# Nanobody design against a Pyrinomonadaceae glutaredoxin family protein

The target was a glutaredoxin family protein from a Pyrinomonadaceae bacterium. The site covered a helix, the loop after it and the β-strand that follows, along with part of a helix near the C-terminus. No experimental measurements were used, and all structures and binding effects are computational predictions.

Target sequence: MTRKPHVRFYTRLGCHLCDEAKREIRLAGSFEDYTFEETDVDTDAGLVKRFGMDVPVMTIDEVVVFKHRLTAQEFIRQLRNFSERCH

Starting nanobody: QVQLVESGGGLVQAGGSLRLSCTASGRTSDIDATAWFRQAPGKERDRVSAILWSGDLTWYHDSVKGRFTISRDNAKNTVYLQMNSLKPEDTAVYYCAANVFRGRYVVSVIWYWGQGTQVTVSS

Modelled complex:
């Protein structure tokens, strides 16, 4: 069974940039299948400390790949890099 | 699951136009976005354009901006790619693809692909 990259998107309620980045991901047209998890940083004091001033933050397989702005092109490039690593 | 059927490909001279269609069937209510990809011989598959199934947002690769337009017809479960001012470098097999989200907290994002339609642009 092929393991998919795991994308975690750190966000906060009312974050306009977070909503825009999520739309860019949705439009990206990924070549790779992946798993996706949205995490509200305000549910965990450690996440607020680590990422609260930086949202949106995206990790793939727990590696931070983007902060603040995320484009579809950059998302697809990073997914491909991590998918190639996992194979 | 979701089945996608492309049509509208063919042979056209440079400067000409084609309109590709992608009709979805099956569990289409789960589709989030539809995209067109293309692959020329010996090259990797490239994303050309995408549209949210809601129709709210569109995306275009820089190499096709101003020449290609993606649109959708919800009543027909169909997405179109209008390709104008075609160039020989647009020659490729064009694939329709759609993503489906499954799960509640951890979501699997699964892409379904059509069989492809050949577009050939002669000089």
């Amino acid at each position: 069974m092929t393991r998919k990259p795991h994308v975690r998107f750190y966000t906060r309620l009312g974050c306009h940039l977070c909503d825009e980045a999520k739309r860019e991901i949705r439009l990206a047209g990924s070549f790779e299948d992946y798993t996706f998890e949205e995490t509200d940083v305000d549910t965990d004091a450690g996440l607020v400390k680590r990422f609260g001033m930086d949202v949106p933050v995206m990790t793939i397989d727990e590696v931070v790949v983007f902060k603040h702005r995320l484009t579809a092109q950059e998302f697809i490039r990073q997914l491909r890099n991590f998918s190639e690593r996992c194979h | 699951q979701v089945q996608l059927v492309e049509s509208g490909g063919g042979l056209v001279q440079a400067g000409g136009s084609l309109r590709l269609s992608c009709t979805a069937s099956g569990r289409t209510s789960d589709i989030d976005a539809t995209a067109w990809f293309r692959q020329a011989p010996g090259k990797e598959r490239d994303r050309v354009s995408a549209i949210l199934w809601s129709g709210d947002l569109t995306w275009y690769h820089d190499s096709v901006k101003g020449r290609f337009t993606i649109s959708r017809d919800n009543a027909k479960n169909t997405v179109y790619l209008q390709m104008n001012s075609l160039k020989p470098e647009d020659t490729a097999v064009y694939y329709c693809a759609a993503n489906v989200f499954r799960g509640r907290y951890v979501v699997s994002v699964i892409w379904y692909w059509g069989q492809g339609t050949q577009v050939t642009v002669s000089s």

Residues are numbered sequentially along each chain, without an antibody numbering scheme. In the starting model, the binder's CDR3 ran along the target strand, with Val107 and Val109 making backbone hydrogen bonds to target Phe36 and Tyr34. CDR1 and CDR2 faced the helix, where binder Asp32 formed a salt bridge with target Arg26, and framework residues covered the loop. Each mutant was made from, and compared with, the baseline, meaning the best design up to that point. All mutations were in the binder.

Mutant 1. Leu52Phe + Asn99Met + Val106Pro + Val107Gly was expected to be a much weaker binder than the starting design. No reliable pose was found. Leu52 had rested on target Arg26, Val106 on target Glu37, and Val107 had paired with the backbone of target Phe36. Proline and glycine both tend to destabilize β-strands, so they may have undone that pairing, although no mutation was tested alone.

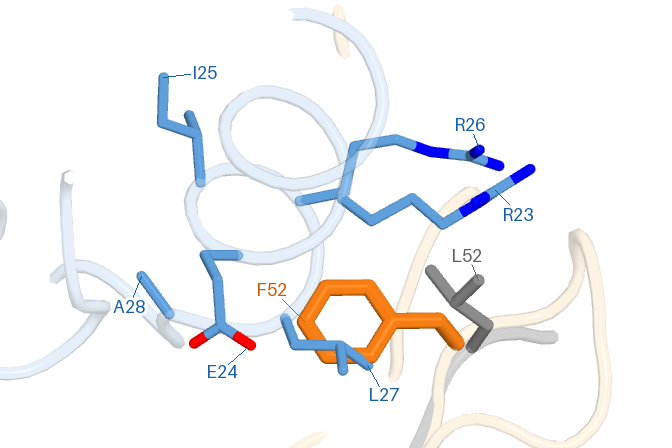
Leu52Phe laid onto the earlier pose near target Arg23, Arg26 and Leu27, with the old side chain in gray, the new one in orange and target residues in blue. Dashes in these pictures mark polar contacts in a single prediction; the text follows the consensus of the predictions, so the two can differ.

Mutant 2. Leu52Met + Tyr105Phe + Val109Leu + Ile110Leu was also expected to bind far more weakly, and could not be placed on the target with confidence. The substitutions were chemically mild, and Tyr105 and Ile110 had only grazed the target. Val109, however, had both hydrogen-bonded to and packed against target Tyr34. Leucine is longer and lacks valine's strand-favoring β-branch, which may have mattered there.

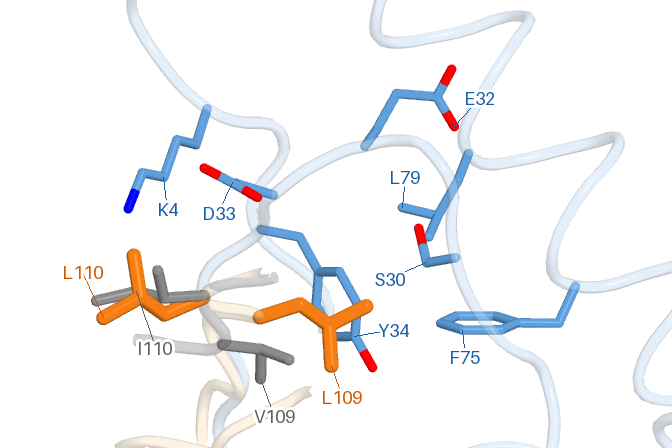
Val109Leu and Ile110Leu laid onto the earlier pose near target Glu32, Asp33 and Tyr34.

Mutant 3. For Asp32Glu + Asn99His + Val107Gly + Ser108Asp, the prediction was again much weaker binding, with no dependable pose. Glu32 kept the charge that had paired with target Arg26 but changed its reach. Gly107 once more put a flexible residue opposite target Phe36, a plausible cause shared with mutant 1.

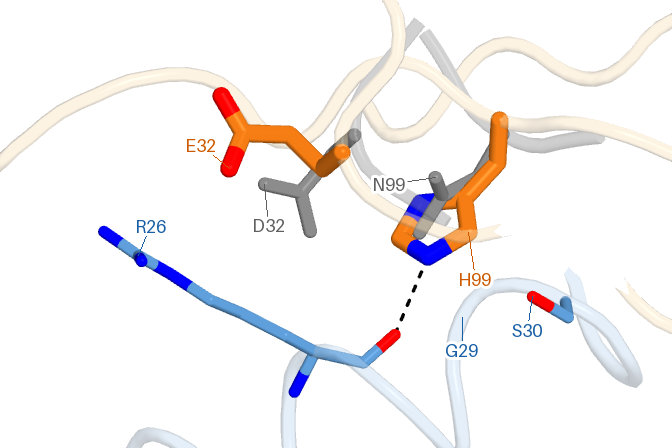
Asn99His and Asp32Glu with target Arg26, Gly29 and Ser30.

Mutant 4. Ala33Pro + Phe101Trp + Ile110Thr + Trp111Val was expected to be a stronger binder and became the baseline. Where Ala33 and Phe101 had only brushed target Arg26, Pro33 packed against target Arg26, Leu27 and Gly29, and the larger Trp101 ring reached target Arg26 and Phe36. Thr110 settled against target Asp33. Trp111 had lain over target Gly29 and Ser30, whereas Val111 contacted target Phe31 and Glu32 and hydrogen-bonded to target Asp33 through the backbone. The smaller side chains may have let CDR3 follow the target more closely. Binder Trp59 and Asn99 also gained contacts, while binder Phe37, Arg45 and Ala50 lost some.

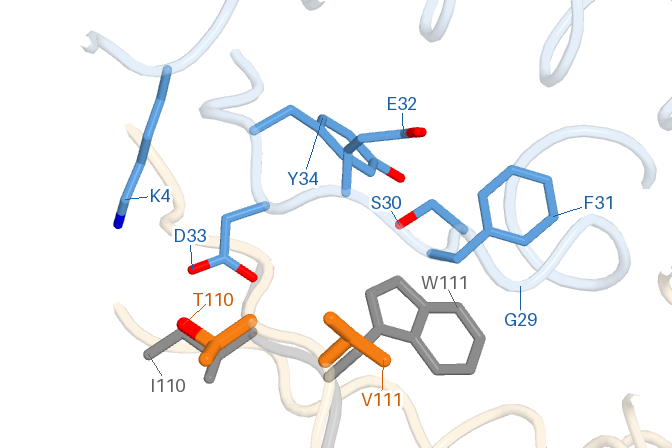
Trp111Val and Ile110Thr along target residues Gly29 to Tyr34.

Mutant 5. Trp59Gln + Asn99Leu + Val107Leu + Val111Ile gave a design expected to be a weaker binder than the new baseline. Gln59 still touched target Leu27, and Leu107 added packing on target Phe36. But Leu99 could not make the side-chain hydrogen bond that Asn99 had made to the backbone of target Ser30, and Ile111 lost the packing on target Phe31 and Glu32. Binder Arg47 also lost a hydrogen bond to target Ala28. A poorer fit around the target loop probably outweighed the gains.

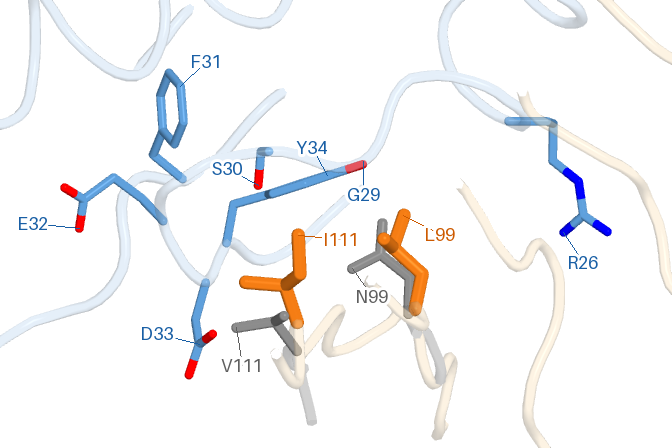
Val111Ile and Asn99Leu beside target Arg26 and the loop from Gly29 to Asp33.

Mutant 6. With Leu57Asp + Ser108Thr, binding was expected to be stronger, and both mutations were carried forward. In CDR2, Leu57 had been packing against target Leu27, and Asp57 instead formed a salt bridge with target Arg23. Thr108 stayed at the fringe of the interface, as Ser108 had. The new charge pair on this arginine-bearing helix was the likelier source of the gain, though threonine's preference for strands may have helped.

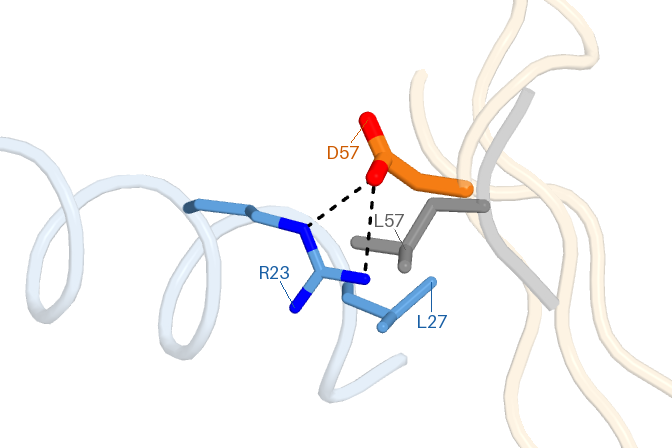
Leu57Asp with target Arg23 and Leu27.

Mutant 7. Thr58Asn + Val107Ile was expected to bind about as well as the baseline, which was retained. Position 58 remained only marginally in touch with target Leu27. Ile107 kept the backbone hydrogen bond to target Phe36 and added side-chain packing on it, but that extra contact brought no evident benefit.

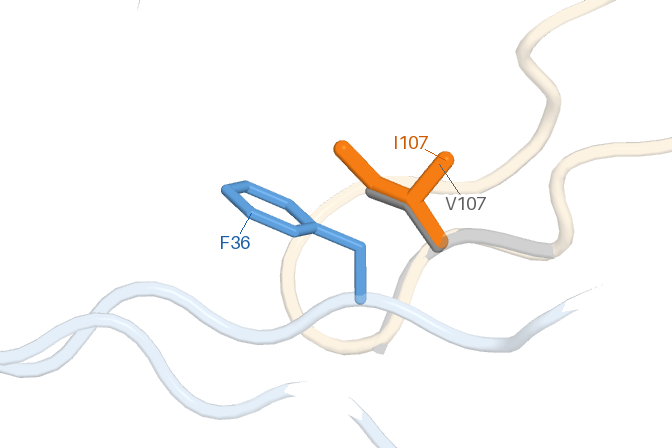
Val107Ile next to target Phe36.

Mutant 8. Leu52Asp + Asp57Tyr was expected to be a weaker binder. Leu52 had packed against target Arg26 and Leu27, while Asp52 scarcely reached Leu27 and formed no salt bridge with the arginine. Tyr57 lay against target Arg23 but had no charge to pair with it. Moving the acid within CDR2 thus gave up both hydrophobic packing and a salt bridge, and either loss could explain the result.

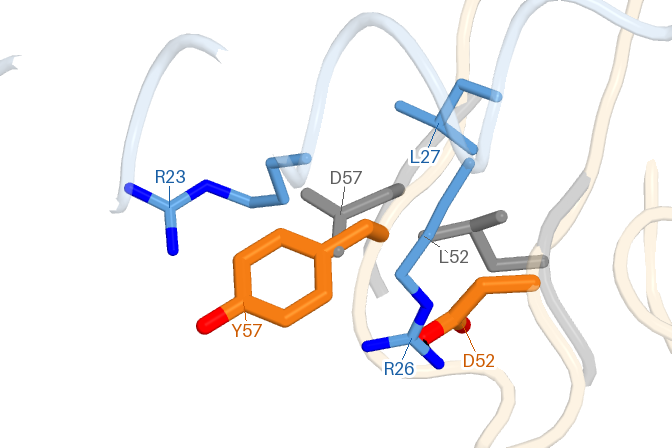
Leu52Asp and Asp57Tyr with target Arg23, Arg26 and Leu27.

Mutant 9. Thr58Leu + Val106Gly + Val109Phe + Thr110Ser was expected to be a far weaker binder. The pose shifted. Phe109 lay against target Ser30, having lost valine's hydrogen bond and packing with target Tyr34, and Ser110 no longer held target Asp33. Gly106 exchanged packing on target Glu37 for a backbone hydrogen bond to target Phe36, while Leu58 stayed peripheral. The salt bridge from binder Glu44 to target Arg80 also disappeared. The bulky ring at 109 may have pushed the strand out of register.

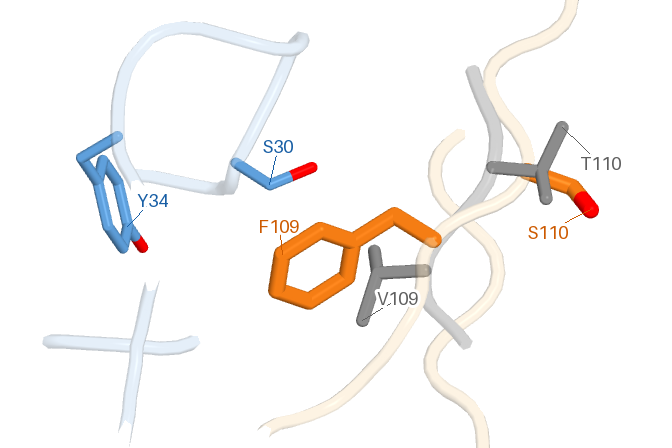
Val109Phe and Thr110Ser near target Ser30 and Tyr34, with the old binder laid onto the new pose.

Mutant 10. Weaker binding was expected from Pro33Ala + Val107Leu + Thr110Asp. Ala33 gave up proline's packing on the target helix and loop, and Leu107 again added contact with target Phe36. Asp110 formed a salt bridge with target Lys4 but also sat close to target Asp33, where repulsion may have cancelled the benefit. Despite some new contacts along the helix, binder Glu44 lost target Arg80, and binder Asn99 and Val111 lost packing on the loop.

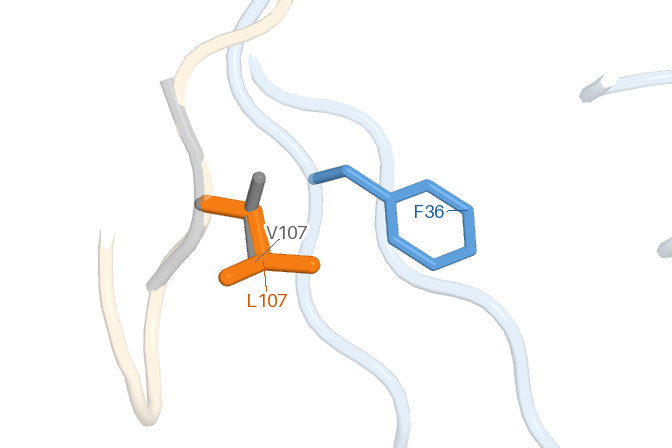
Val107Leu next to target Phe36.

Mutant 11. Asp32Tyr + Pro33Phe + Trp101Tyr + Val109Thr was expected to bind much more weakly, and no credible pose emerged. It removed the acid that paired with target Arg26, put adjacent aromatic rings in CDR1 and shrank the ring that had covered target Arg26 and Phe36. It also placed a hydroxyl where valine had packed on target Tyr34. These effects could not be separated.

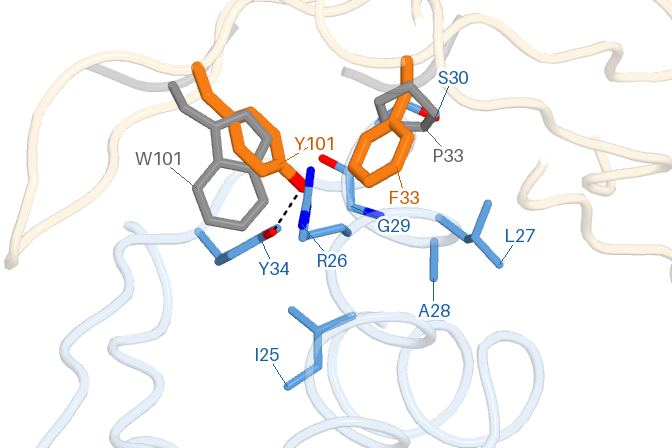
Pro33Phe and Trp101Tyr with target residues Ile25 to Ser30 and Tyr34.

Mutant 12. Pro33Gly + Tyr105Ser + Val107Met was expected to be a stronger binder and replaced the baseline. Gly33 made no lasting contact, Ser105 remained peripheral, and Met107 kept the backbone hydrogen bond to target Phe36. The visible gains lay elsewhere: binder Phe37, Arg45 and Ala50 regained their packing on target Gly29, Phe31 and Leu27, respectively, while binder Trp59 left target Leu27. Removing the proline ring may have let the body of the nanobody settle closer.

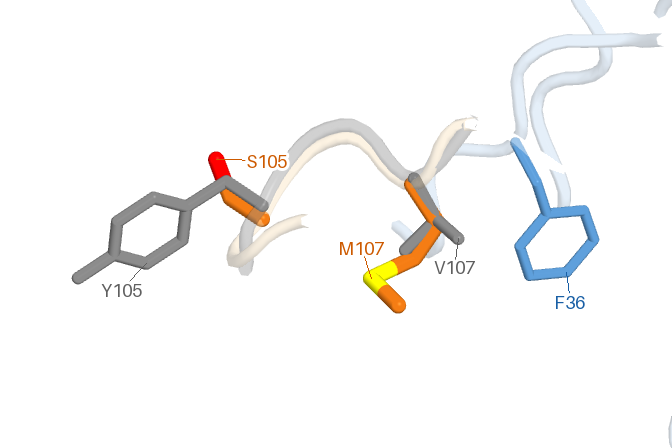
Val107Met and Tyr105Ser near target Phe36.

Mutant 13. Asp32Ser + Gly33Pro was expected to be a weaker binder. Ser32 lost the salt bridge and hardly reached target Arg26. Pro33 recovered its old contacts and binder Trp59 returned to target Leu27, but binder Phe37 and Ala50 lost their packing again. This supported a trade-off between proline's own contacts and those of nearby residues, although the missing salt bridge could account for the decline by itself.

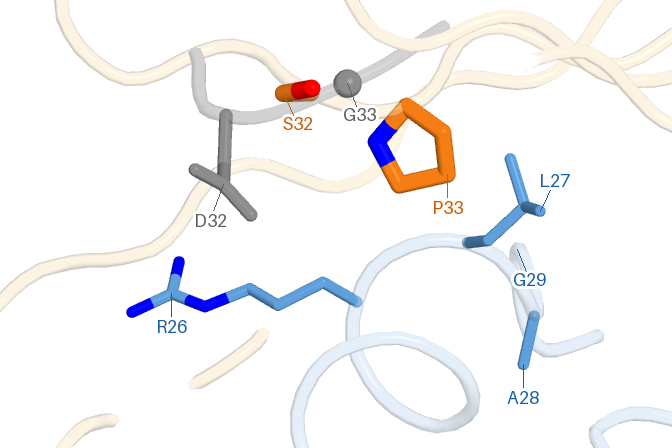
Gly33Pro and Asp32Ser with target residues Arg26 to Gly29.

Mutant 14. Ile51Leu + Val109Thr was expected to be a much weaker binder, with no trustworthy pose. Ile51 had only skimmed target Leu27, so suspicion fell mainly on position 109. Threonine has nearly the shape of valine, which suggested that packing against target Tyr34 depended on nonpolar character as well as size. An effect of Leu51 on the nanobody's own fold was not excluded.

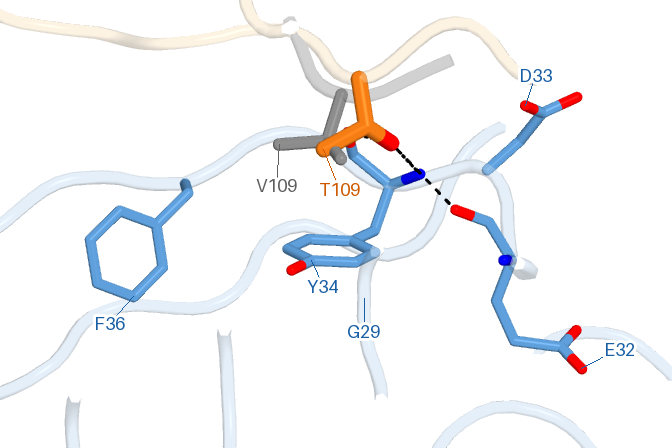
Val109Thr with target Gly29, Glu32, Asp33, Tyr34 and Phe36.

Mutant 15. Far weaker binding was also expected for Asp32Ser + Asp57Thr + Val109Ala, which found no convincing pose. It removed the acids that paired with target Arg26 and Arg23 and shortened the side chain against target Tyr34. Mutant 13 had kept its pose with Ser32, so the changes at 57 and 109 probably added to the damage.

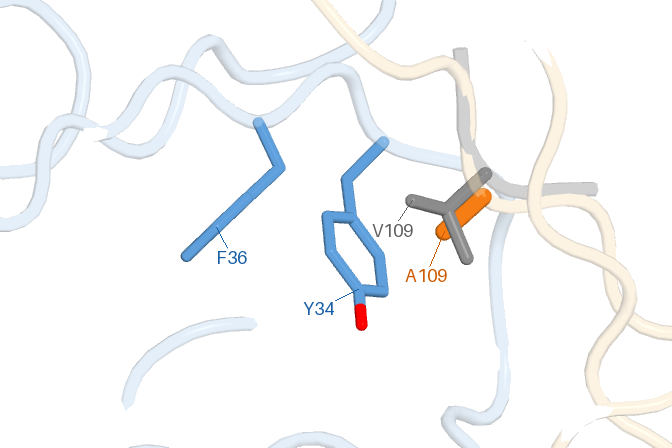
Val109Ala near target Tyr34 and Phe36.

Mutant 16. Asp32Glu + Asn99Leu + Val106Ile + Val109Pro was expected to be a far weaker binder and yielded no reliable pose. Proline lacks a backbone NH, so it probably disrupted the pairing of position 109 with target Tyr34. The other mutations altered residues that had contacted target Arg26, Gly29 and Glu37, and may have contributed.

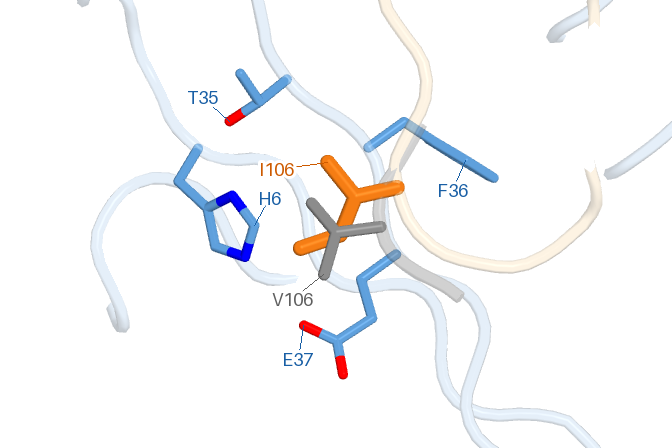
Val106Ile with target His6, Thr35, Phe36 and Glu37.

The best design overall was mutant 12, which differed from the start by Ala33Gly + Leu57Asp + Phe101Trp + Tyr105Ser + Val107Met + Ser108Thr + Ile110Thr + Trp111Val. It was expected to be a much stronger binder than the starting nanobody, though its interface was predicted with only moderate confidence.

Final nanobody: QVQLVESGGGLVQAGGSLRLSCTASGRTSDIDGTAWFRQAPGKERDRVSAILWSGDDTWYHDSVKGRFTISRDNAKNTVYLQMNSLKPEDTAVYYCAANVWRGRSVMTVTVYWGQGTQVTVSS

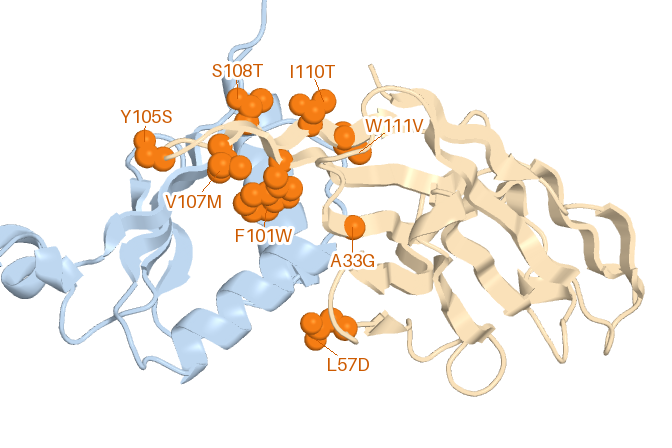
The whole final complex, with the target in pale blue, the binder in pale orange and side chains that differ from the start as orange spheres.

The predictions favored a binder whose CDR3 paired with the target backbone at Asp33, Tyr34 and Phe36. Binder position 109 appeared to need valine: every mutant with a larger, smaller or polar residue or a proline there was expected to bind much more weakly, although each carried other mutations too. Position 107 accepted valine, isoleucine or methionine, and extra packing on target Phe36 gave no clear advantage. The compact Thr110 and Val111 suited the target loop.

On the target helix, the predictions favored binder aspartates at 32 and 57 to pair with Arg26 and Arg23, with binder Leu52 packing on Arg26 and Leu27 and binder Trp101 spanning helix and strand. Glycine at binder position 33 appeared to leave room for framework packing on target Gly29 and Phe31, and the best design also kept Asn99 against the loop and Glu44 paired with target Arg80. They disfavored glycine or proline within the pairing strand, loss of the CDR1 and CDR2 acids, and an acid placed beside target Asp33.